The target was a phosphotyrosine protein phosphatase I domain-containing protein from Mycobacteriales.

Target sequence: MRILFVCTGNICRSPTAERLADAHAISGLHTESAGIHAVVGHPIETTAAAVLESMGADSKNFSARRFVPAMAKDADLILTMTLEQRASVLSQAPMALRKTFTLTEAASLVESGARTVPELSAARPRIRVPAADILDPIGGDAEVFKATANAIAGSLSTLLSGLAI

Starting nanobody: EVQLVESGGGLVQPGGSLRLSCAASGFKFGLNYMSWVRQAPGKGLEWVATIEPVDDDTDYVDSVKGRFTISRDNAKKSLYLQMNSLRAEDTAVYYCAKTIGPSYRIAYRGQGTLVTVSS

Predicted structure:
């Protein structure tokens, strides 16, 4: 299974999600990330990288890249950090409608019993309580970066424990 | 393959203590929710305690707060439940579980270890 994580800059949230998901070491799982307005070529932001390393994941050898529709075509599942980013992905790649969710939304659907991407898509219209966006930590202190990374880690634990890979 | 193996159950008097252990394998232990659940004779499963991924924040059912402590050692891939001030109503089969999200839905559980609290 190939999962594409998407945020805006591809230097904080989506690299954290990519590298934490990789740290689960799940056989058959491939993770990548991109940004709607990426800081192309940039490594993971320094504070985010330090937090990621403290969680036991690797922050090295990362280069930010811009989201393009071909990436959506290649992914089995697309996970954005916010609803606005989901809308941006779908505006560029409308064929990805049935495989594009926010991370917290997908985790919520898995927690409720969905195990496959088609099941996520079928269950999405039944969400009664909207899942919270994972907001940008840029401009906050180290505590804000840690809180953001912990929210990503919790959603990934939920998602990857229930998803059929 | 996910495997969870509980140990440390036994017979204990009211007011006594036991420490349960669970050996885990087949997944990244420290990145996952881990829980203890129990089943008293003739009853359904009851959630007891959870330890959260990464930060190791803990949560307990009200009936065990202040008496039971969940902990883990990520290097040893081991989950623990220290049970103090045991009561007859704590008699149950205790299961180690890999659980999903804040609802603590069970993804995997072990075969359990019996705790009997009796005079």
């Amino acid at each position: 299974m190939r999962i594409l994580f998407v945020c805006t800059g591809n230097i904080c949230r989506s690299p954290t999600a990519e590298r934490l998901a990789d740290a689960h070491a799940i056989s058959g799982l491939h993770t990548e990330s991109a940004g709607i307005h990426a800081v192309v070529g940039h490594p993971i932001e320094t504070t985010a990288a330090a937090v990621l390393e403290s969680m036991g994941a690797d922050s090295k050898n990362f280069s930010a890249r811009r989201f393009v529709p071909a990436m959506a075509k290649d992914a089995d599942l697309i996970l954005t950090m916010t609803l606005e980013q989901r809308a941006s992905v779908l505006s560029q790649a409308p064929m990805a409608l049935r495989k594009t969710f926010t991370l917290t939304e997908a985790a919520s659907l898995v927690e409720s019993g969905a195990r496959t991407v088609p099941e996520l898509s079928a269950a999405r219209p039944r969400i009664r309580v909207p899942a919270a966006d994972i907001l940008d930590p840029i401009g906050g202190d180290a505590e804000v970066f840690k809180a953001t990374a912990n929210a990503i880690a919790g959603s990934l634990s939920t998602l990857l424990s229930g998803l059929a890979i | 393959e996910v495997q969870l193996v509980e140990s440390g159950g036994g017979l204990v008097q009211p007011g006594g203590s036991l420490r349960l252990s669970c050996a885990a394998s087949g997944f990244k232990f420290g990145l996952n929710y881990m829980s203890w659940v129990r089943q008293a004779p003739g009853k359904g499963l009851e959630w007891v305690a959870t330890i959260e991924p990464v930060d190791d924040d803990t949560d307990y059912v009200d009936s065990v707060k202040g008496r039971f402590t969940i902990s883990r050692d990520n290097a040893k891939k081991s989950l623990y439940l220290q049970m103090n001030s045991l009561r007859a109503e704590d008699t149950a089969v205790y299961y180690c579980a890999k659980t999903i999200g804040p609802s603590y839905r069970i993804a995997y559980r072990g075969q359990g270890t019996l705790v009997t609290v009796s005079s």

Nothing was measured at the bench; all structures and effects on binding were computed predictions.

## Mutant 1

Asn32His, in the binder's CDR1, was expected to hurt binding. The asparagine had hydrogen-bonded to the target's Ser157 and Ser161, which lay a turn apart on one helix. The mutant could not be placed reliably on the target, so what the histidine did instead was unclear. The starting design remained the incumbent.

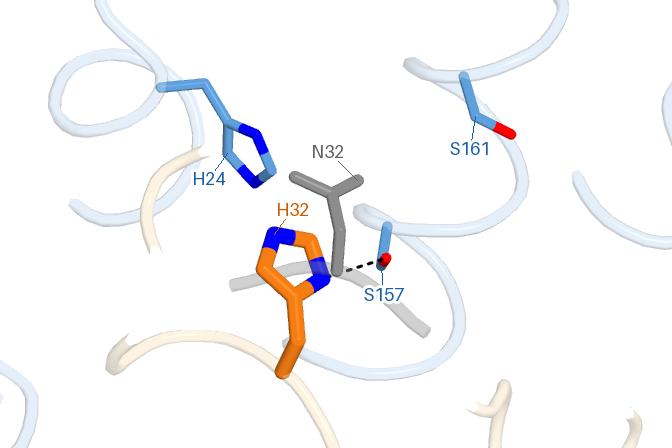
Asn32His beside target His24, Ser157 and Ser161, with the old side chain in gray, the new one in orange and target residues in blue. Dashes in these pictures mark polar contacts in a single prediction; the text follows the consensus of the predictions, so the two can differ.

## Mutant 2

Leu31Val + Val54Ser + Pro102Tyr, one mutation in each CDR, was expected to hurt and was dropped. Leu31 had rested against target Ala23 and His24, with a backbone hydrogen bond to Ser157. Val54 had touched target Met55, and Pro102 target Glu111. Trimming the aliphatic side chains may have cost hydrophobic contact, but no dependable pose emerged to show it.

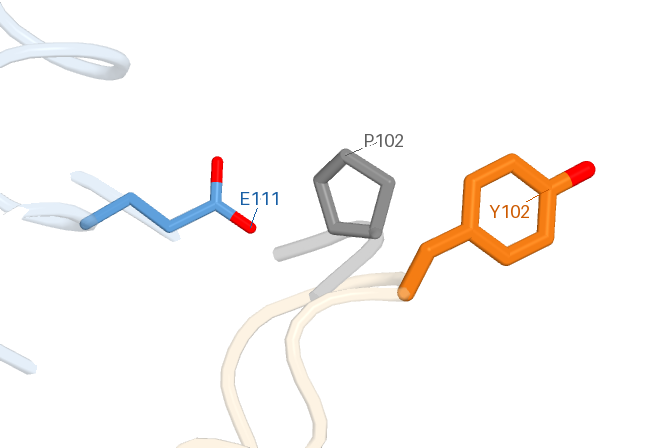
Pro102Tyr near target Glu111, with the mutant laid onto the incumbent's pose.

## Mutant 3

Lys28Ala + Val54Leu was also expected to hurt, leaving the incumbent in place. Lys28 in CDR1 had leaned on target His24, and Val54 in CDR2 on target Met55. One side chain shrank while the other grew, and with the resulting binding mode uncertain, neither could be singled out.

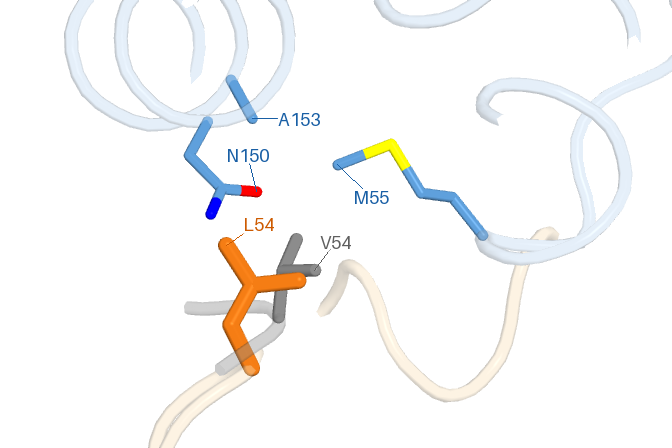
Val54Leu with target Met55, Asn150 and Ala153.

## Mutant 4

Together, Lys28Val + Lys98Tyr + Pro102Arg were expected to hurt, and none was kept. They replaced the residues that met target His24 and Glu111, along with Lys98 in CDR3, which had hydrogen-bonded to target Ser161. A rigid phenol is a poor mimic of lysine's flexible amine, though the modelled complex was too doubtful to confirm that as the cause.

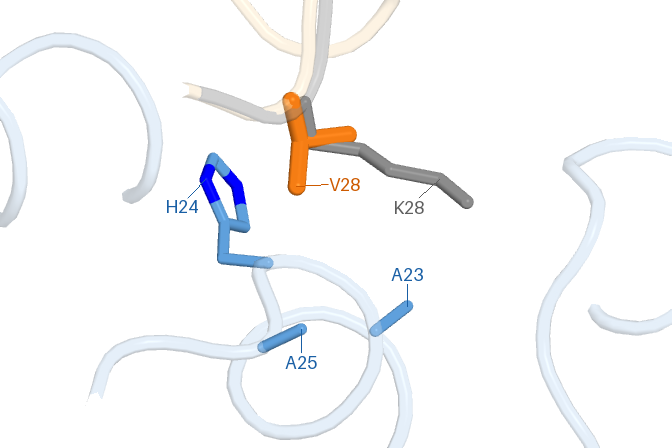
Lys28Val near target Ala23, His24 and Ala25, superimposed on the incumbent's pose.

## Mutant 5

The pair Val54Leu + Ile100Tyr was expected to hurt relative to the starting design. Val54 had contacted target Met55, while Ile100 in CDR3 had lain across target Thr158 and Ser161. Both replacements added bulk, but the mutant found no convincing position, and the old contacts did not explain why.

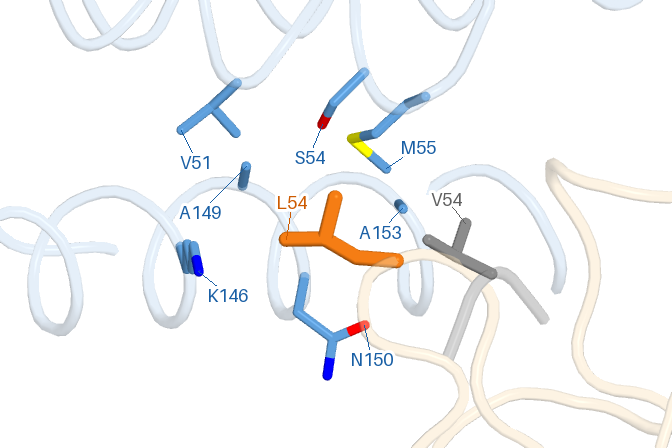
Val54Leu among target Val51, Ser54, Met55, Lys146, Ala149, Asn150 and Ala153.

## Mutant 6

Changing CDR3 with Ile100Tyr + Pro102Arg + Arg105Asn was expected to hurt, so the starting design stood. Ile100 and Pro102 had supplied packing around target Thr158, Ser161 and Glu111, and Arg105 had hydrogen-bonded to the backbone of target Val110 and Glu111. Asparagine may have been too short to reach that backbone, although there was no trustworthy pose to check.

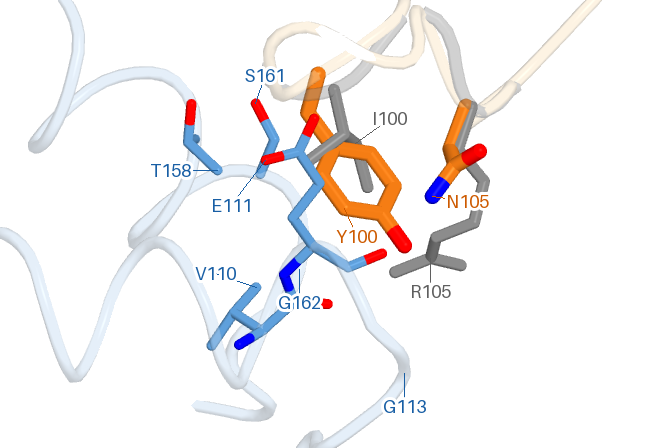
Ile100Tyr and Arg105Asn overlaid on the incumbent's pose, near target Val110, Glu111, Thr158 and Ser161.

## Mutant 7

Asn32His + Pro53Ile was expected to help, and this mutant became the incumbent. His32 kept the hydrogen bond to target Ser157 and packed against it, giving up the bond to Ser161. In CDR2, Pro53 had only grazed target Gly154 and Ser157, whereas Ile53 sat on target Ala153 and made a backbone hydrogen bond to Asn150.

The binder's Tyr33 and Glu52 also gained hydrogen bonds to target Asn150, and Val54 reached target Lys146. In exchange, Leu31 lost its bond to target Ser157, Tyr33 its packing there, and Ile100 its packing on target Ser161. Since Asn32His alone had been unfavorable, Ile53 appeared to make the difference, perhaps because replacing proline freed a backbone amide and let the loop settle.

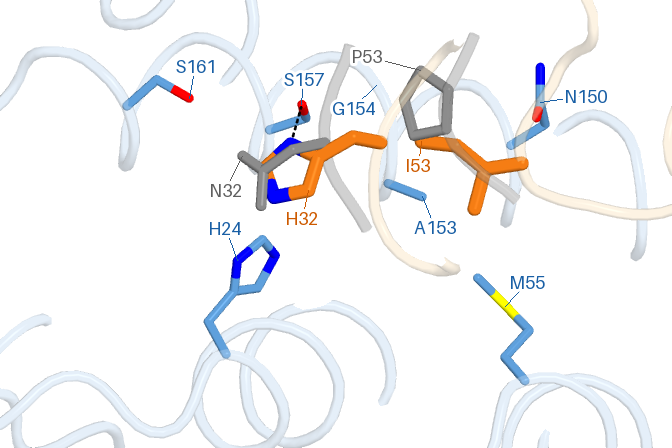
Asn32His and Pro53Ile with target His24, Met55, Asn150, Ala153, Gly154, Ser157 and Ser161.

## Mutant 8

On the new incumbent, Val54Leu + Gly101Arg was expected to hurt and was set aside. Val54 had nestled among target Met55, Lys146, Ala149 and Asn150, with a backbone hydrogen bond to the last. Gly101 in CDR3 had made a backbone hydrogen bond to target Thr158. The mutant's placement was unresolved, so either site could have been responsible.

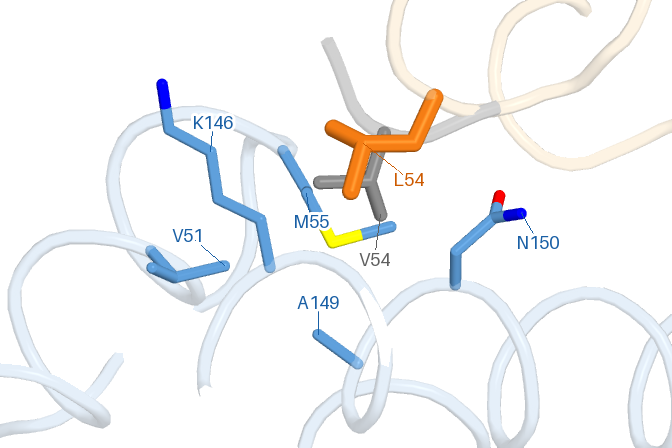
Val54Leu surrounded by target Val51, Met55, Lys146, Ala149 and Asn150.

## Mutant 9

Tyr33His + Arg105Thr was expected to hurt as well. Tyr33 in CDR1 had hydrogen-bonded to target Asn150 and covered Gly154, while Arg105 by then only brushed target Glu111. The shorter side chains may have missed those partners, but no reliable complex was available to show it. The incumbent was unchanged.

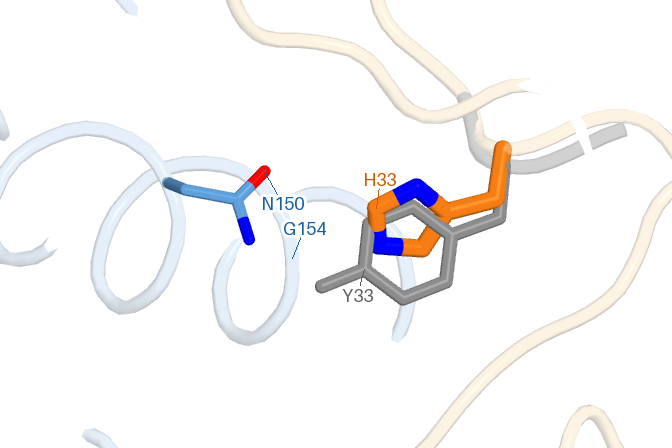
Tyr33His next to target Asn150 and Gly154.

## Mutant 10

On its own, Lys28Ala was expected to help, and it was carried forward. Alanine still touched target His24, so that contact needed neither lysine's length nor its charge. The binder's His32 now also packed against His24, while Tyr33 and Ile53 lost their hydrogen bonds to target Asn150. Removing a long, mobile side chain perhaps let CDR1 fit more closely, though this trade of contacts did not clearly explain the gain.

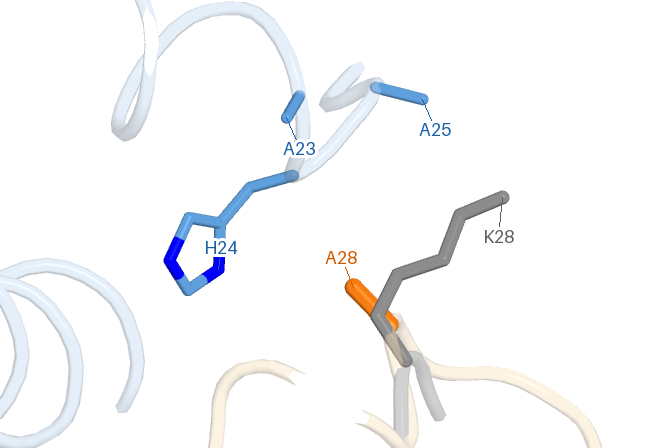
Lys28Ala beside target Ala23, His24 and Ala25.

## Mutant 11

Val54Leu + Ile100Tyr + Gly101Arg was expected to help and gave the next incumbent. Leu54 kept valine's packing against target Met55, Lys146, Ala149 and Asn150. Tyr100 retained target Thr158 and extended to Glu111, its larger ring spanning the two helices. Arg101 made only glancing contact with target Glu111 and Gly154, much as glycine had with Glu111 and Thr158.

Nearby, Tyr33 gained packing on target Ser157 and a hydrogen bond to Thr158, and Lys98 switched its bond from target Ser161 to Ser157. All three mutations had appeared in unfavorable mutants, so their value seemed to depend on one another or on the changes already retained.

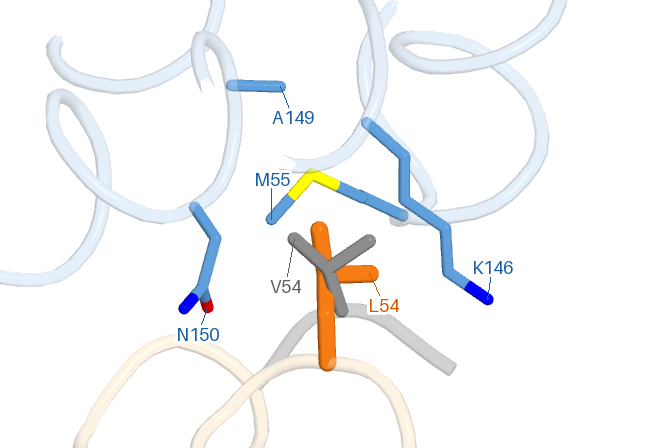
Val54Leu against target Met55, Lys146, Ala149 and Asn150.

## Mutant 12

Leu31Thr + Ile53Lys + Leu54Asp was expected to hurt badly and was discarded. Leu31 had packed against target Ala23 and His24, Ile53 against target Ala153, and Leu54 into the patch around target Met55. No credible pose remained. Polar and charged groups pay to shed their water, and these largely nonpolar contacts probably offered little in return.

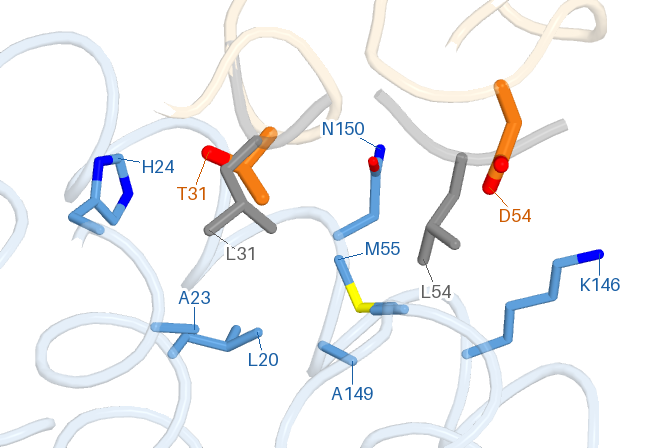
Leu31Thr and Leu54Asp laid onto the incumbent's pose, with target Ala23, His24, Met55, Lys146, Ala149 and Asn150.

## Mutant 13

Ala28Gly + His32Asn + Leu54Phe was expected to hurt severely, and the incumbent stayed. Ala28 had touched target His24, and His32 had both packed against and hydrogen-bonded to target His24 and Ser157. Losing the methyl group and the imidazole may have loosened CDR1, or phenylalanine may have crowded leucine's place by target Met55. The pose was too uncertain to decide.

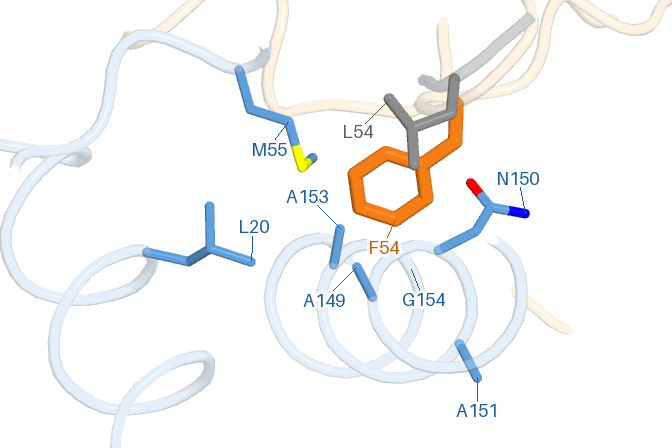
Leu54Phe superimposed on the incumbent's pose, among target Leu20, Met55, Ala149, Asn150 and Ala153.

## Mutant 14

The single mutation Tyr33Gln was expected to hurt a great deal and was not retained. The tyrosine had lain over target Gly154 and Ser157 and hydrogen-bonded to Thr158. A helical glycine leaves a flat surface that suits a ring, and in this background glutamine apparently could not compensate, as the mutant had no well-defined pose.

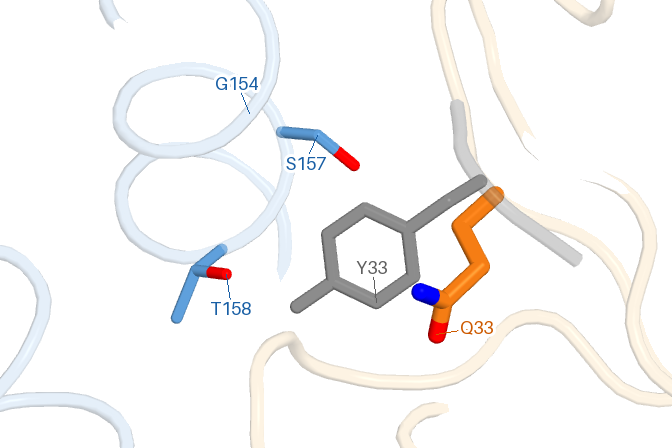
Tyr33Gln with target Gly154, Ser157 and Thr158.

## Mutant 15

Asp57Ser was expected to leave binding about the same. Neither residue at this CDR2 position made lasting contact with the target, which probably explained why removing the charge mattered so little. The incumbent kept its aspartate.

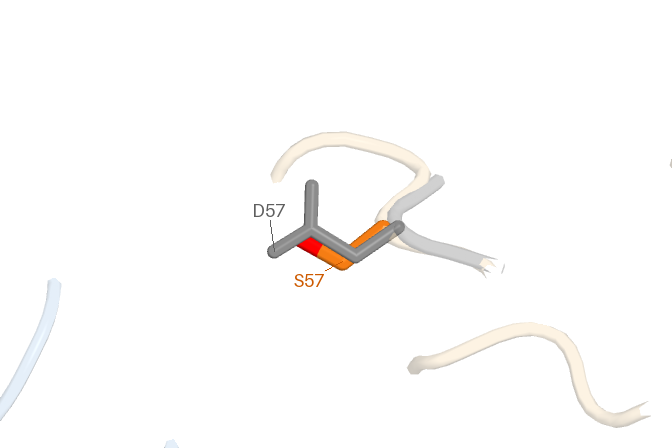
Asp57Ser, with no target residue close enough to be drawn.

## Mutant 16

Thr99Leu + Ser103Arg, both in CDR3, was expected to hurt substantially and was rejected. Position 99 had no persistent target contact before or after. Ser103 had lightly touched target Glu111, but Arg103 did not engage it despite the complementary charge, and Arg105 lost its hydrogen bond to the Glu111 backbone. One or both mutations may have disturbed this end of the loop.

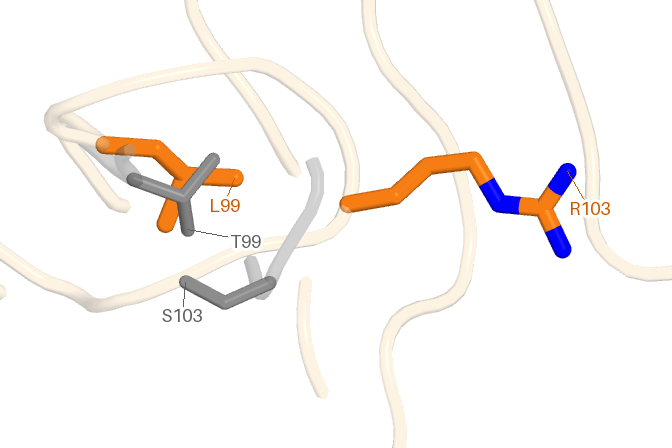
Ser103Arg and Thr99Leu, with the incumbent laid onto the mutant's pose and no target residue near enough to draw.

## Mutant 17

Gly30Gln + Tyr33Gln + Thr99Leu was expected to help greatly, and it replaced the incumbent. The binder shifted on the target. Gln33 hydrogen-bonded to the backbone of target Asn150, in place of tyrosine's contacts with Gly154, Ser157 and Thr158. Positions 30 in CDR1 and 99 in CDR3 made no steady contact in either design.

CDR2 gained packing, with Glu52 on target Asn150, Ile53 on target Met55 and Leu54 on target Ser54. Meanwhile Ala28 left target His24, Ile53 left target Ala153, and His32 lost its hydrogen bond to target Ser157. Because Tyr33Gln alone had been so unfavorable, Gln30, Leu99 or both presumably reshaped the loops to favor a pose in which Gln33 was useful.

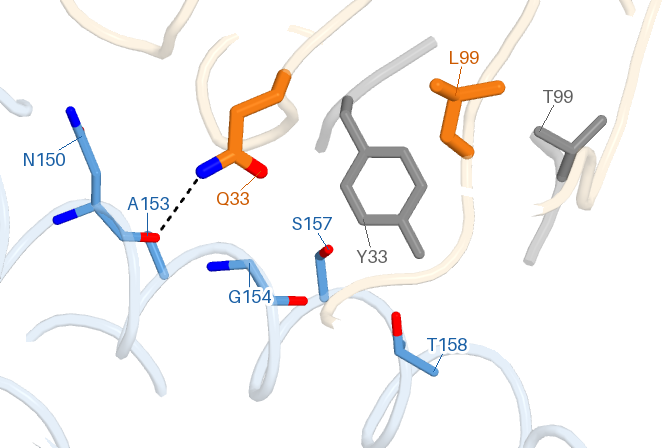
Tyr33Gln and Thr99Leu with target Asn150, Ala153, Gly154, Ser157 and Thr158.

## The final design

Mutant 17 was the best overall, with a confidently modelled interface and predicted binding far better than the start. It carried Lys28Ala + Gly30Gln + Asn32His + Tyr33Gln + Pro53Ile + Val54Leu + Thr99Leu + Ile100Tyr + Gly101Arg.

Final sequence: EVQLVESGGGLVQPGGSLRLSCAASGFAFQLHQMSWVRQAPGKGLEWVATIEILDDDTDYVDSVKGRFTISRDNAKKSLYLQMNSLRAEDTAVYYCAKLYRPSYRIAYRGQGTLVTVSS

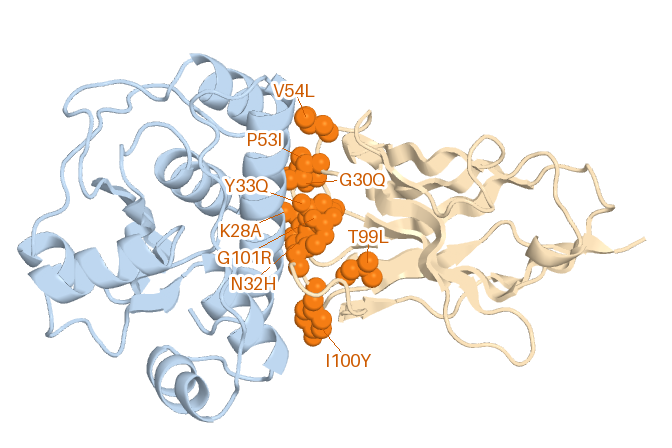
The whole final complex, with the target in pale blue, the binder in pale orange and side chains that differ from the start as orange spheres.

## What this target wanted from a binder

The predictions favored aliphatic side chains at binder positions 31, 53 and 54, with Leu31 on target Ala23 and His24, and Ile53 and Leu54 around target Met55. His32 covered target Ser157, and alanine was preferred to lysine at position 28. Target Asn150 gathered polar partners: Gln33 bonded to its backbone, Glu52 packed against it, and Asp57, idle in the earlier pose, hydrogen-bonded to it while touching target Lys146.

In CDR3, the favored arrangement had an aromatic Tyr100 spanning target Glu111 and Thr158, and Arg101 lying on target Gly154 with a backbone hydrogen bond to Thr158. A small hydroxyl at 103 and a positive charge at 105 held target Glu111 through a hydrogen bond and a salt bridge.

The predictions disfavored combinations that put polar or charged residues at binder positions 31, 53 and 54, replaced Pro102 or Arg105, or put arginine at 103, although none of those changes was tested alone. They also argued against writing off a mutation too early, since His32 and Gln33 were each expected to hurt singly, yet both belonged to the best design.